# Minibinder recognition of a mixed polar and nonpolar site on 3-hydroxyanthranilate 3,4-dioxygenase

A surface that interleaves nonpolar and polar groups poses a problem of solvation. Covering hydrocarbon is generally favorable, but stripping water from the neighboring amides and charges carries a cost. The site considered here, on tetrapod 3-hydroxyanthranilate 3,4-dioxygenase, is such a surface: it combines a proline-rich loop, a polar loop and a helix bearing aliphatic and aromatic side chains. All structures and binding outcomes described here are computed predictions, and none comes from an experiment.

Target sequence: MELLVNVRKWIEENKAAFLPPVCNKLMHCQKLNVMFVGGPNQRKDYHIEEGEELFYQVEGDMCLKIIENGNHRDIHIREGEMFLLPARIPHSPQRYANTVGLVIERKRLNTETDGLRYYVGESTNVLFERWFHCEDLGTQLIPIIQEFFSSTQYHTGKPNPDDLLKDTPFPLNATGVMDPFSFQIWLNDHRGEINQKKSLTMFGDNFETEAVVYGQGVSEGSKKNTDIWIWQLEGTSVVIMDGKILSLAADDSLLIPALSRYHWKRAEGCIALYVTQDPIRKRPYA

Starting minibinder sequence: KFSREEKQELFQLFRYLLRKMMRGGGSFSGFDDYDREDMEIRFLYALENNDKELLEKFFEFLRR

The binder has 64 residues and three helices. Helix 2 supplies most of the starting interface, reaching the target's proline-rich loop (P20 to C23), its polar loop (P40 to D45) and its helix around I142. Helix 1 also meets that target helix, while helix 3 lies against the proline-rich loop. Each trial mutates the current lead, initially the starting design, and is judged against it.

## Contacts with the target's loops and helix

Trial 1 combines D32H, in the loop before binder helix 2, with F61H in helix 3, and gives a large predicted loss. In the current lead, D32 rests against target L26, and F61 covers target P21 and V22. The variant cannot be placed reliably, so its contacts are unknown. Histidine may be too polar a replacement for a phenyl ring over proline and valine, although either mutation could be responsible.

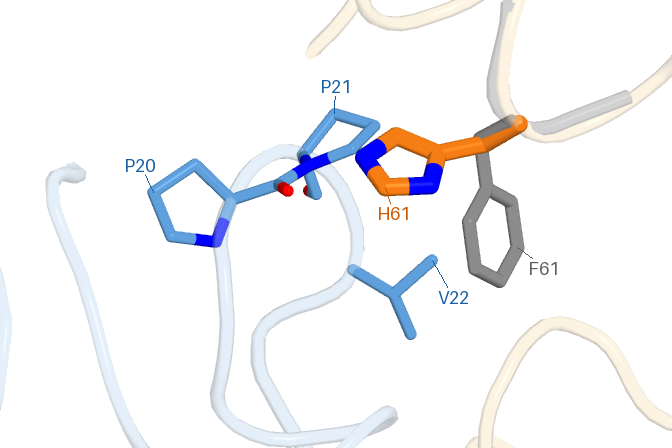
F61H is overlaid on the earlier pose near target P20, P21 and V22, with the old side chain in gray, the new one in orange and target residues in blue. In every panel, a dashed line is a polar contact in that particular model; the text goes by what most predictions agree on, which may be fewer bonds.

In trial 2, F11Y in helix 1 and L44Q in helix 2 produce a predicted loss. Binder F11 originally meets target I142 and Q146, and L44 meets target I145 and Q146. No dependable arrangement emerges for the variant. Both mutations introduce polar groups where isoleucines were being covered, which plausibly adds a desolvation cost.

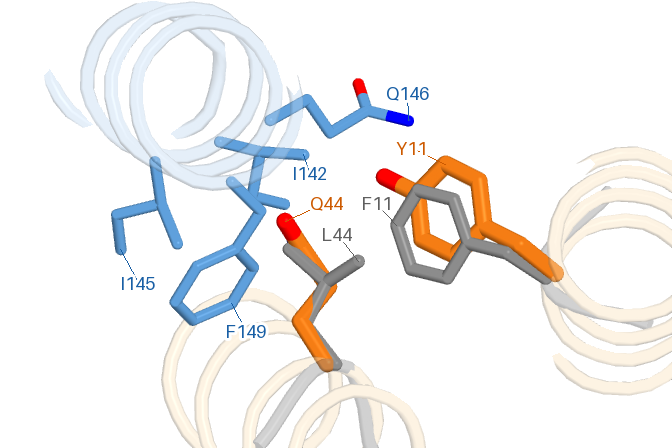
L44Q and F11Y are superimposed on the earlier pose beside target I142, I145, Q146 and F149.

Trial 3 makes R42I alone, in helix 2, and the predicted loss is large. The arginine lies along target C23 and N41, whereas the isoleucine variant has no well-defined position. A short, branched hydrocarbon probably lacks the reach and polar tip suited to this meeting of two target loops.

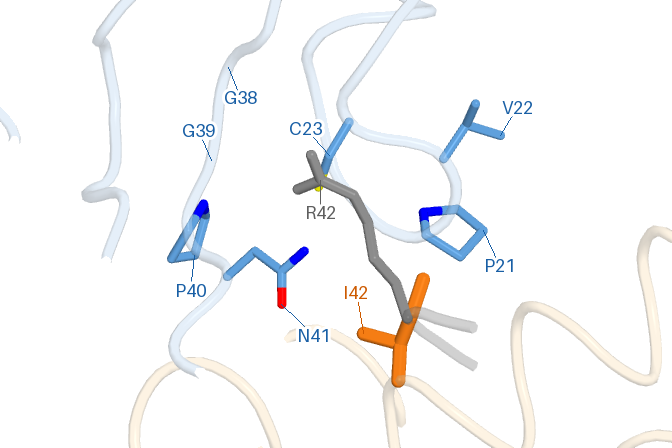
R42I is shown with target P21 to C23 and G38 to N41.

A predicted loss follows D38A and I41Y, both in helix 2, in trial 4. Binder D38 hydrogen-bonds to target N24, and I41 sits among target R43, L141, I142 and I145. Alanine cannot make that side-chain bond, and tyrosine may crowd the space that isoleucine fills. The variant's geometry is too uncertain to distinguish these explanations.

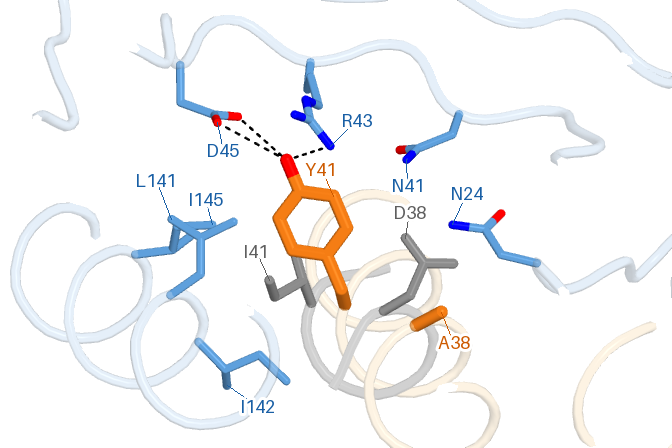
I41Y and D38A appear with target residues including N24, R43, L141, I142 and I145.

Trial 5 alters helix 3 with K57R and F58A, at a large predicted loss. Binder K57 only grazes target P21, while F58 lies firmly against it. Aromatic faces pair well with proline rings, so removing the phenyl group is the likelier cause, but the mutations are not separated and the new contacts are unresolved.

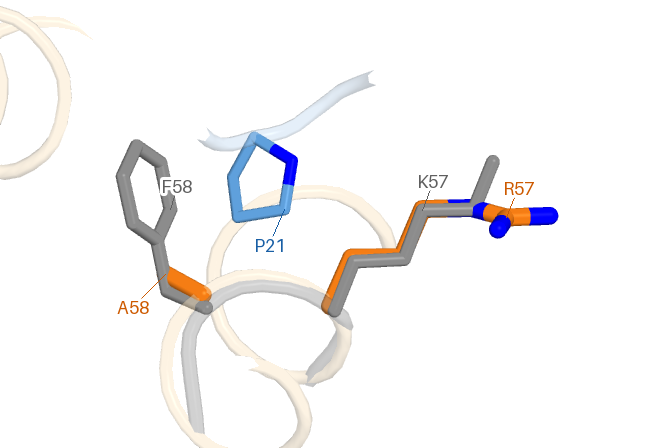
K57R and F58A are laid onto the earlier pose next to target P21.

Trial 6 pairs Q12L in helix 1 with R36T in helix 2 and also incurs a large predicted loss. The original residues make only glancing contact, with target Q146 and G138 respectively, yet the variant has no reliable placement. The contacts do not explain this result.

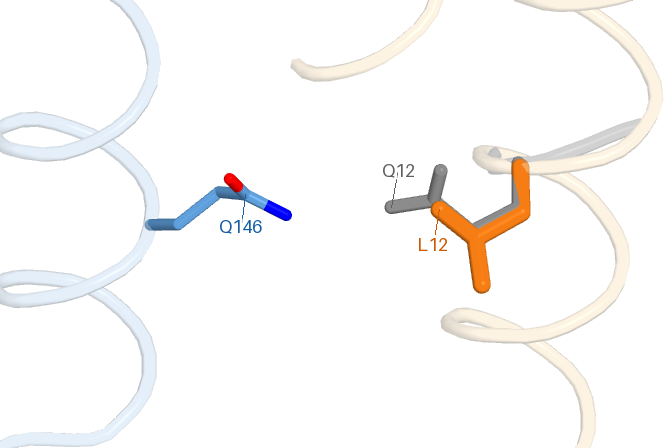
Q12L is overlaid on the earlier pose beside target Q146.

For trial 7, I41N in helix 2 and F58Y in helix 3, the prediction is a large loss. Asparagine puts an amide where isoleucine met target L141, I142 and I145, and tyrosine adds a hydroxyl to the ring that covered target P21. Poorer nonpolar coverage is a reasonable inference, though there is no trustworthy model of the new complex.

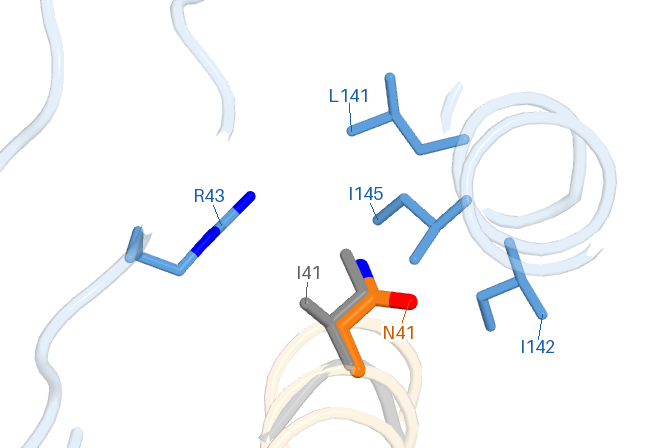
I41N is set on the earlier pose among target R43, L141, I142 and I145.

## The aromatic end of the site and the polar loop

Trial 8 introduces L44F and E48K into helix 2, with a large predicted loss. Binder L44 adjoins target I145 and Q146, while E48 lies against target F149 and hydrogen-bonds to target Y154. The variant's contacts are undetermined. Phenylalanine might be too bulky, and lysine cannot accept a side-chain hydrogen bond as glutamate does.

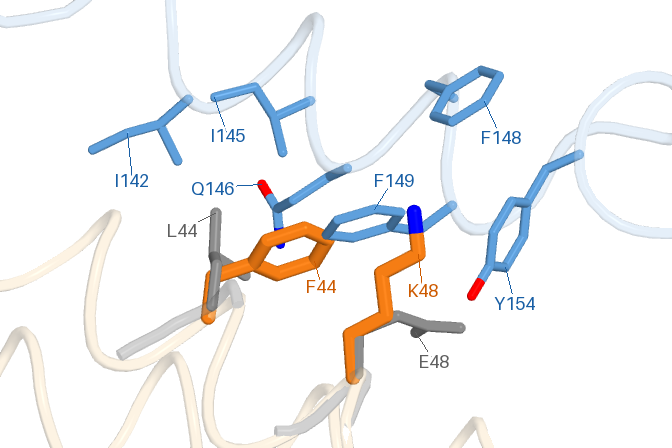
L44F and E48K are superimposed on the earlier pose near target I145, Q146, F149 and Y154.

R4S, near the start of helix 1, leaves predicted binding essentially unchanged in trial 9. The arginine brushes target S150 and H155, and serine makes no persistent contact, which suggests that these peripheral contacts contribute little. The starting design remains the current lead.

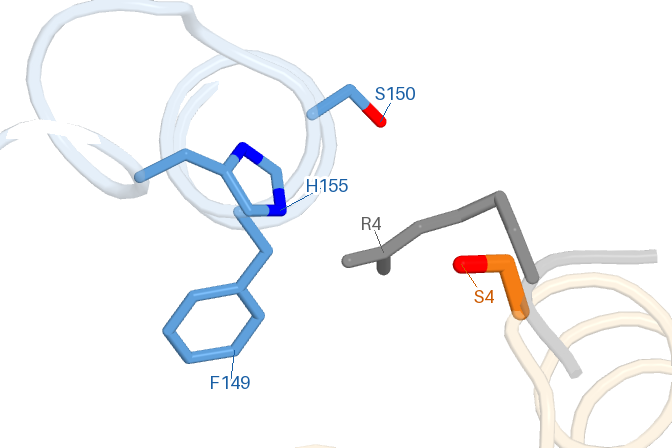
R4S is shown with target F149, S150 and H155.

Trial 10 joins R4G in helix 1 to Y45W in helix 2 and yields a predicted gain. Binder Y45 contacts target R43, K44 and F149 and hydrogen-bonds to target D45 and Y118. Its replacement, W45, lies against target N41 and R43 and keeps a hydrogen bond to D45. An indole may suit this polar loop because it offers both a broad face and a donor. Binder G4 only skims target F149, Y154 and H155.

The binder also shifts. Its K7 now contacts target F149, and both K7 and the backbone of F2 hydrogen-bond to target Y154. Meanwhile, binder F31 leaves target K25, and Y34 leaves target M35 and L137. The gain cannot be assigned to either mutation alone, and both pass into the current lead.

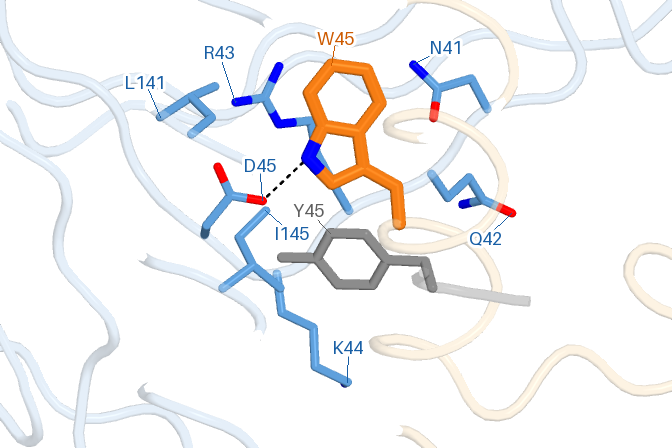
Y45W is shown with target N41 to D45, L141 and I145.

In trial 11, the helix 1 mutation K7A causes a large predicted loss. Lysine lies against target F149 and Y154 and hydrogen-bonds to the latter, while the alanine variant cannot be positioned with confidence. A methyl group presumably replaces neither the long chain against the rings nor the polar tip.

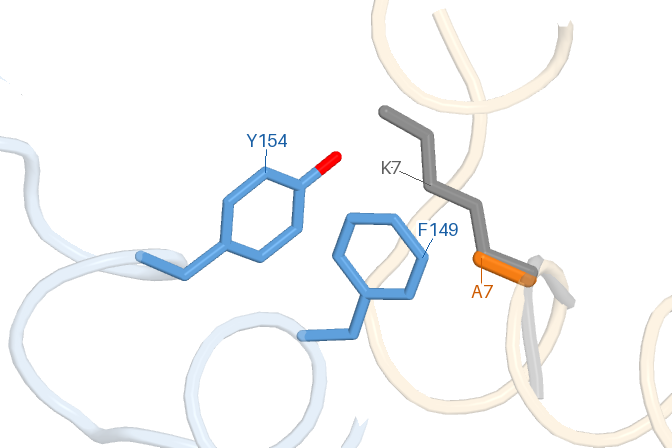
K7A is overlaid on the earlier pose beside target F149 and Y154.

## The target's N24 strand and helical face

Trial 12 makes D38Q in helix 2, and the result is a large predicted gain. Aspartate hydrogen-bonds to target N24, including its backbone, whereas glutamine stays in contact without those bonds. Elsewhere, binder Y34 acquires a hydrogen bond to target N24, and L54 reaches target P20. Binder Q8 loses contact with target F149, and target K25 loses both its contact with Y34 and its salt bridge with D35.

A neutral amide may cost less to bury here than a carboxylate, so that giving up hydrogen bonds can still be favorable. D38Q is carried forward.

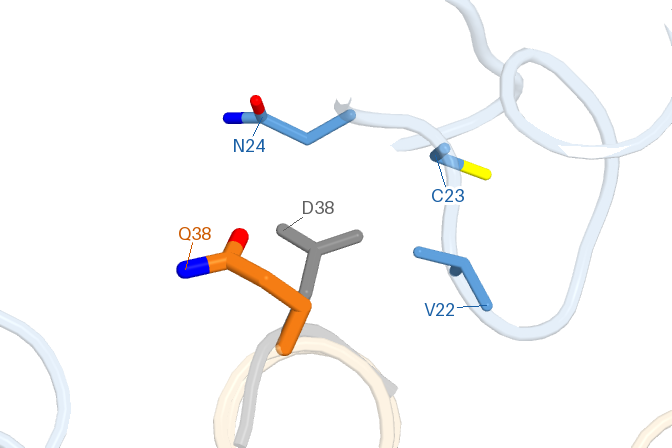
D38Q appears alongside target V22, C23 and N24.

With I41E in helix 2, trial 13 shows a large predicted loss. Binder I41 covers target L141 and I142 in the current lead, and the glutamate variant has no dependable binding geometry. Burying a charge against hydrocarbon is the probable penalty. A preference for a compact nonpolar side chain would also fit the earlier pairs containing I41Y and I41N.

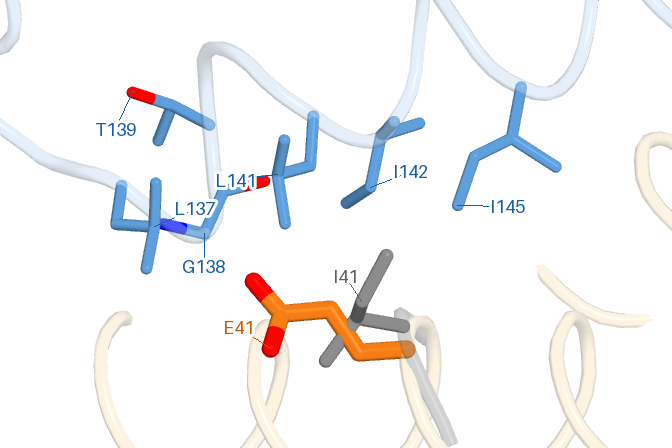
I41E is laid onto the earlier pose near target L137 to T139, L141, I142 and I145.

Trial 14 combines Q8L in helix 1 with Y34R in helix 2, for a predicted gain. Binder Q8 hydrogen-bonds to target Q146 and S150, while L8 rests against both and reaches target F149, plausibly trading exposed polar bonds for nonpolar burial. Binder R34 preserves the tyrosine's hydrogen bonding to target N24 and its contact with target L26. Their separate contributions are unknown, and both mutations enter the current lead.

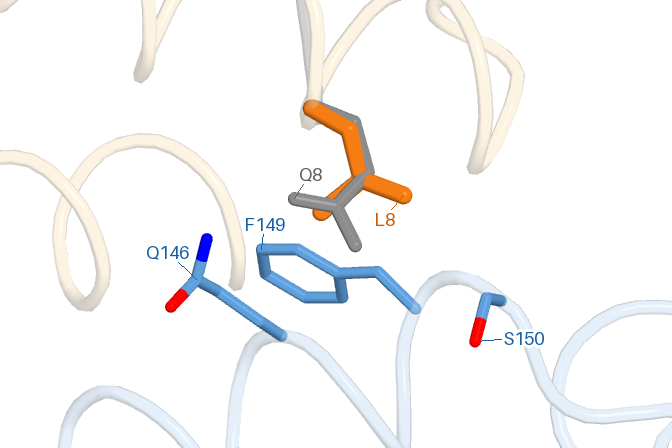
Q8L is shown against target Q146, F149 and S150.

Trial 15 tests F11W in helix 1 with I41N in helix 2 and returns a large predicted loss. Both original residues touch target I142, with F11 also meeting target Q146 and I41 target L141. The new contacts are unresolved. Polarity at binder position 41 is again a possible cause, but the larger ring at position 11 may contribute.

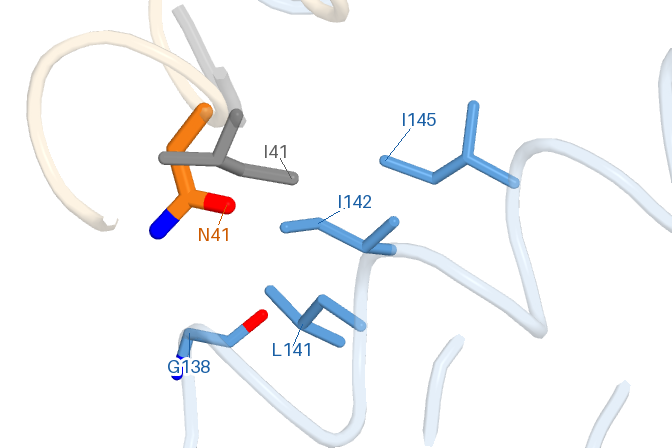
I41N is superimposed on the earlier pose beside target G138, L141, I142 and I145.

## The assembled interface

The best design is that of trial 14, which carries R4G, Q8L, Y34R, D38Q and Y45W. It shows a large predicted gain over the start, and its interface is modelled with confidence.

Final sequence: KFSGEEKLELFQLFRYLLRKMMRGGGSFSGFDDRDREQMEIRFLWALENNDKELLEKFFEFLRR

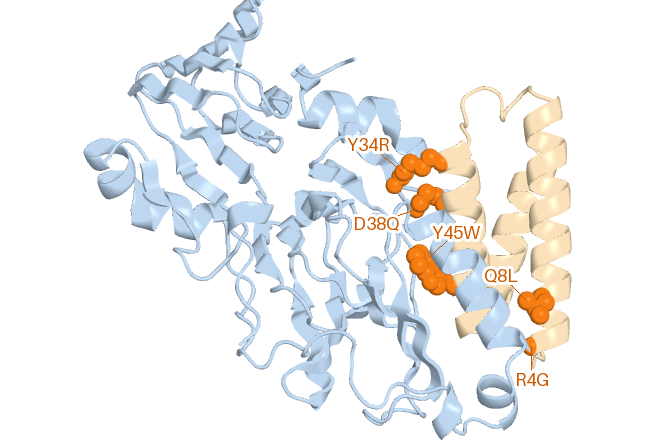
The final complex is shown with the target in pale blue, the binder in pale orange and the side chains that differ from the start as orange spheres.

The predictions favor nonpolar coverage of the target's helix from L141 to F149, supplied by binder L8, F11, I41, L44 and L47. Target P21 and V22 are similarly covered by binder F31, M39, F58 and F61. Around these patches, the favored binder side chains combine reach with a polar group: K7 at target F149 and Y154, a neutral Q38 at target N24, and R42 at target C23 and the backbone of V22. Binder R34 adds a hydrogen bond to target N24, while W45, E48 and N49 bond to the polar loop.

Single mutations give the clearest support to binder K7, Q38, I41 and R42, whereas L8, R34 and W45 are supported only as members of pairs. The predictions argue against truncating K7, replacing R42 with a short hydrocarbon, restoring aspartate at position 38 or placing a negative charge at position 41. Less directly, they disfavor removing the ring of F58 or making the binder's other nonpolar contacts more polar.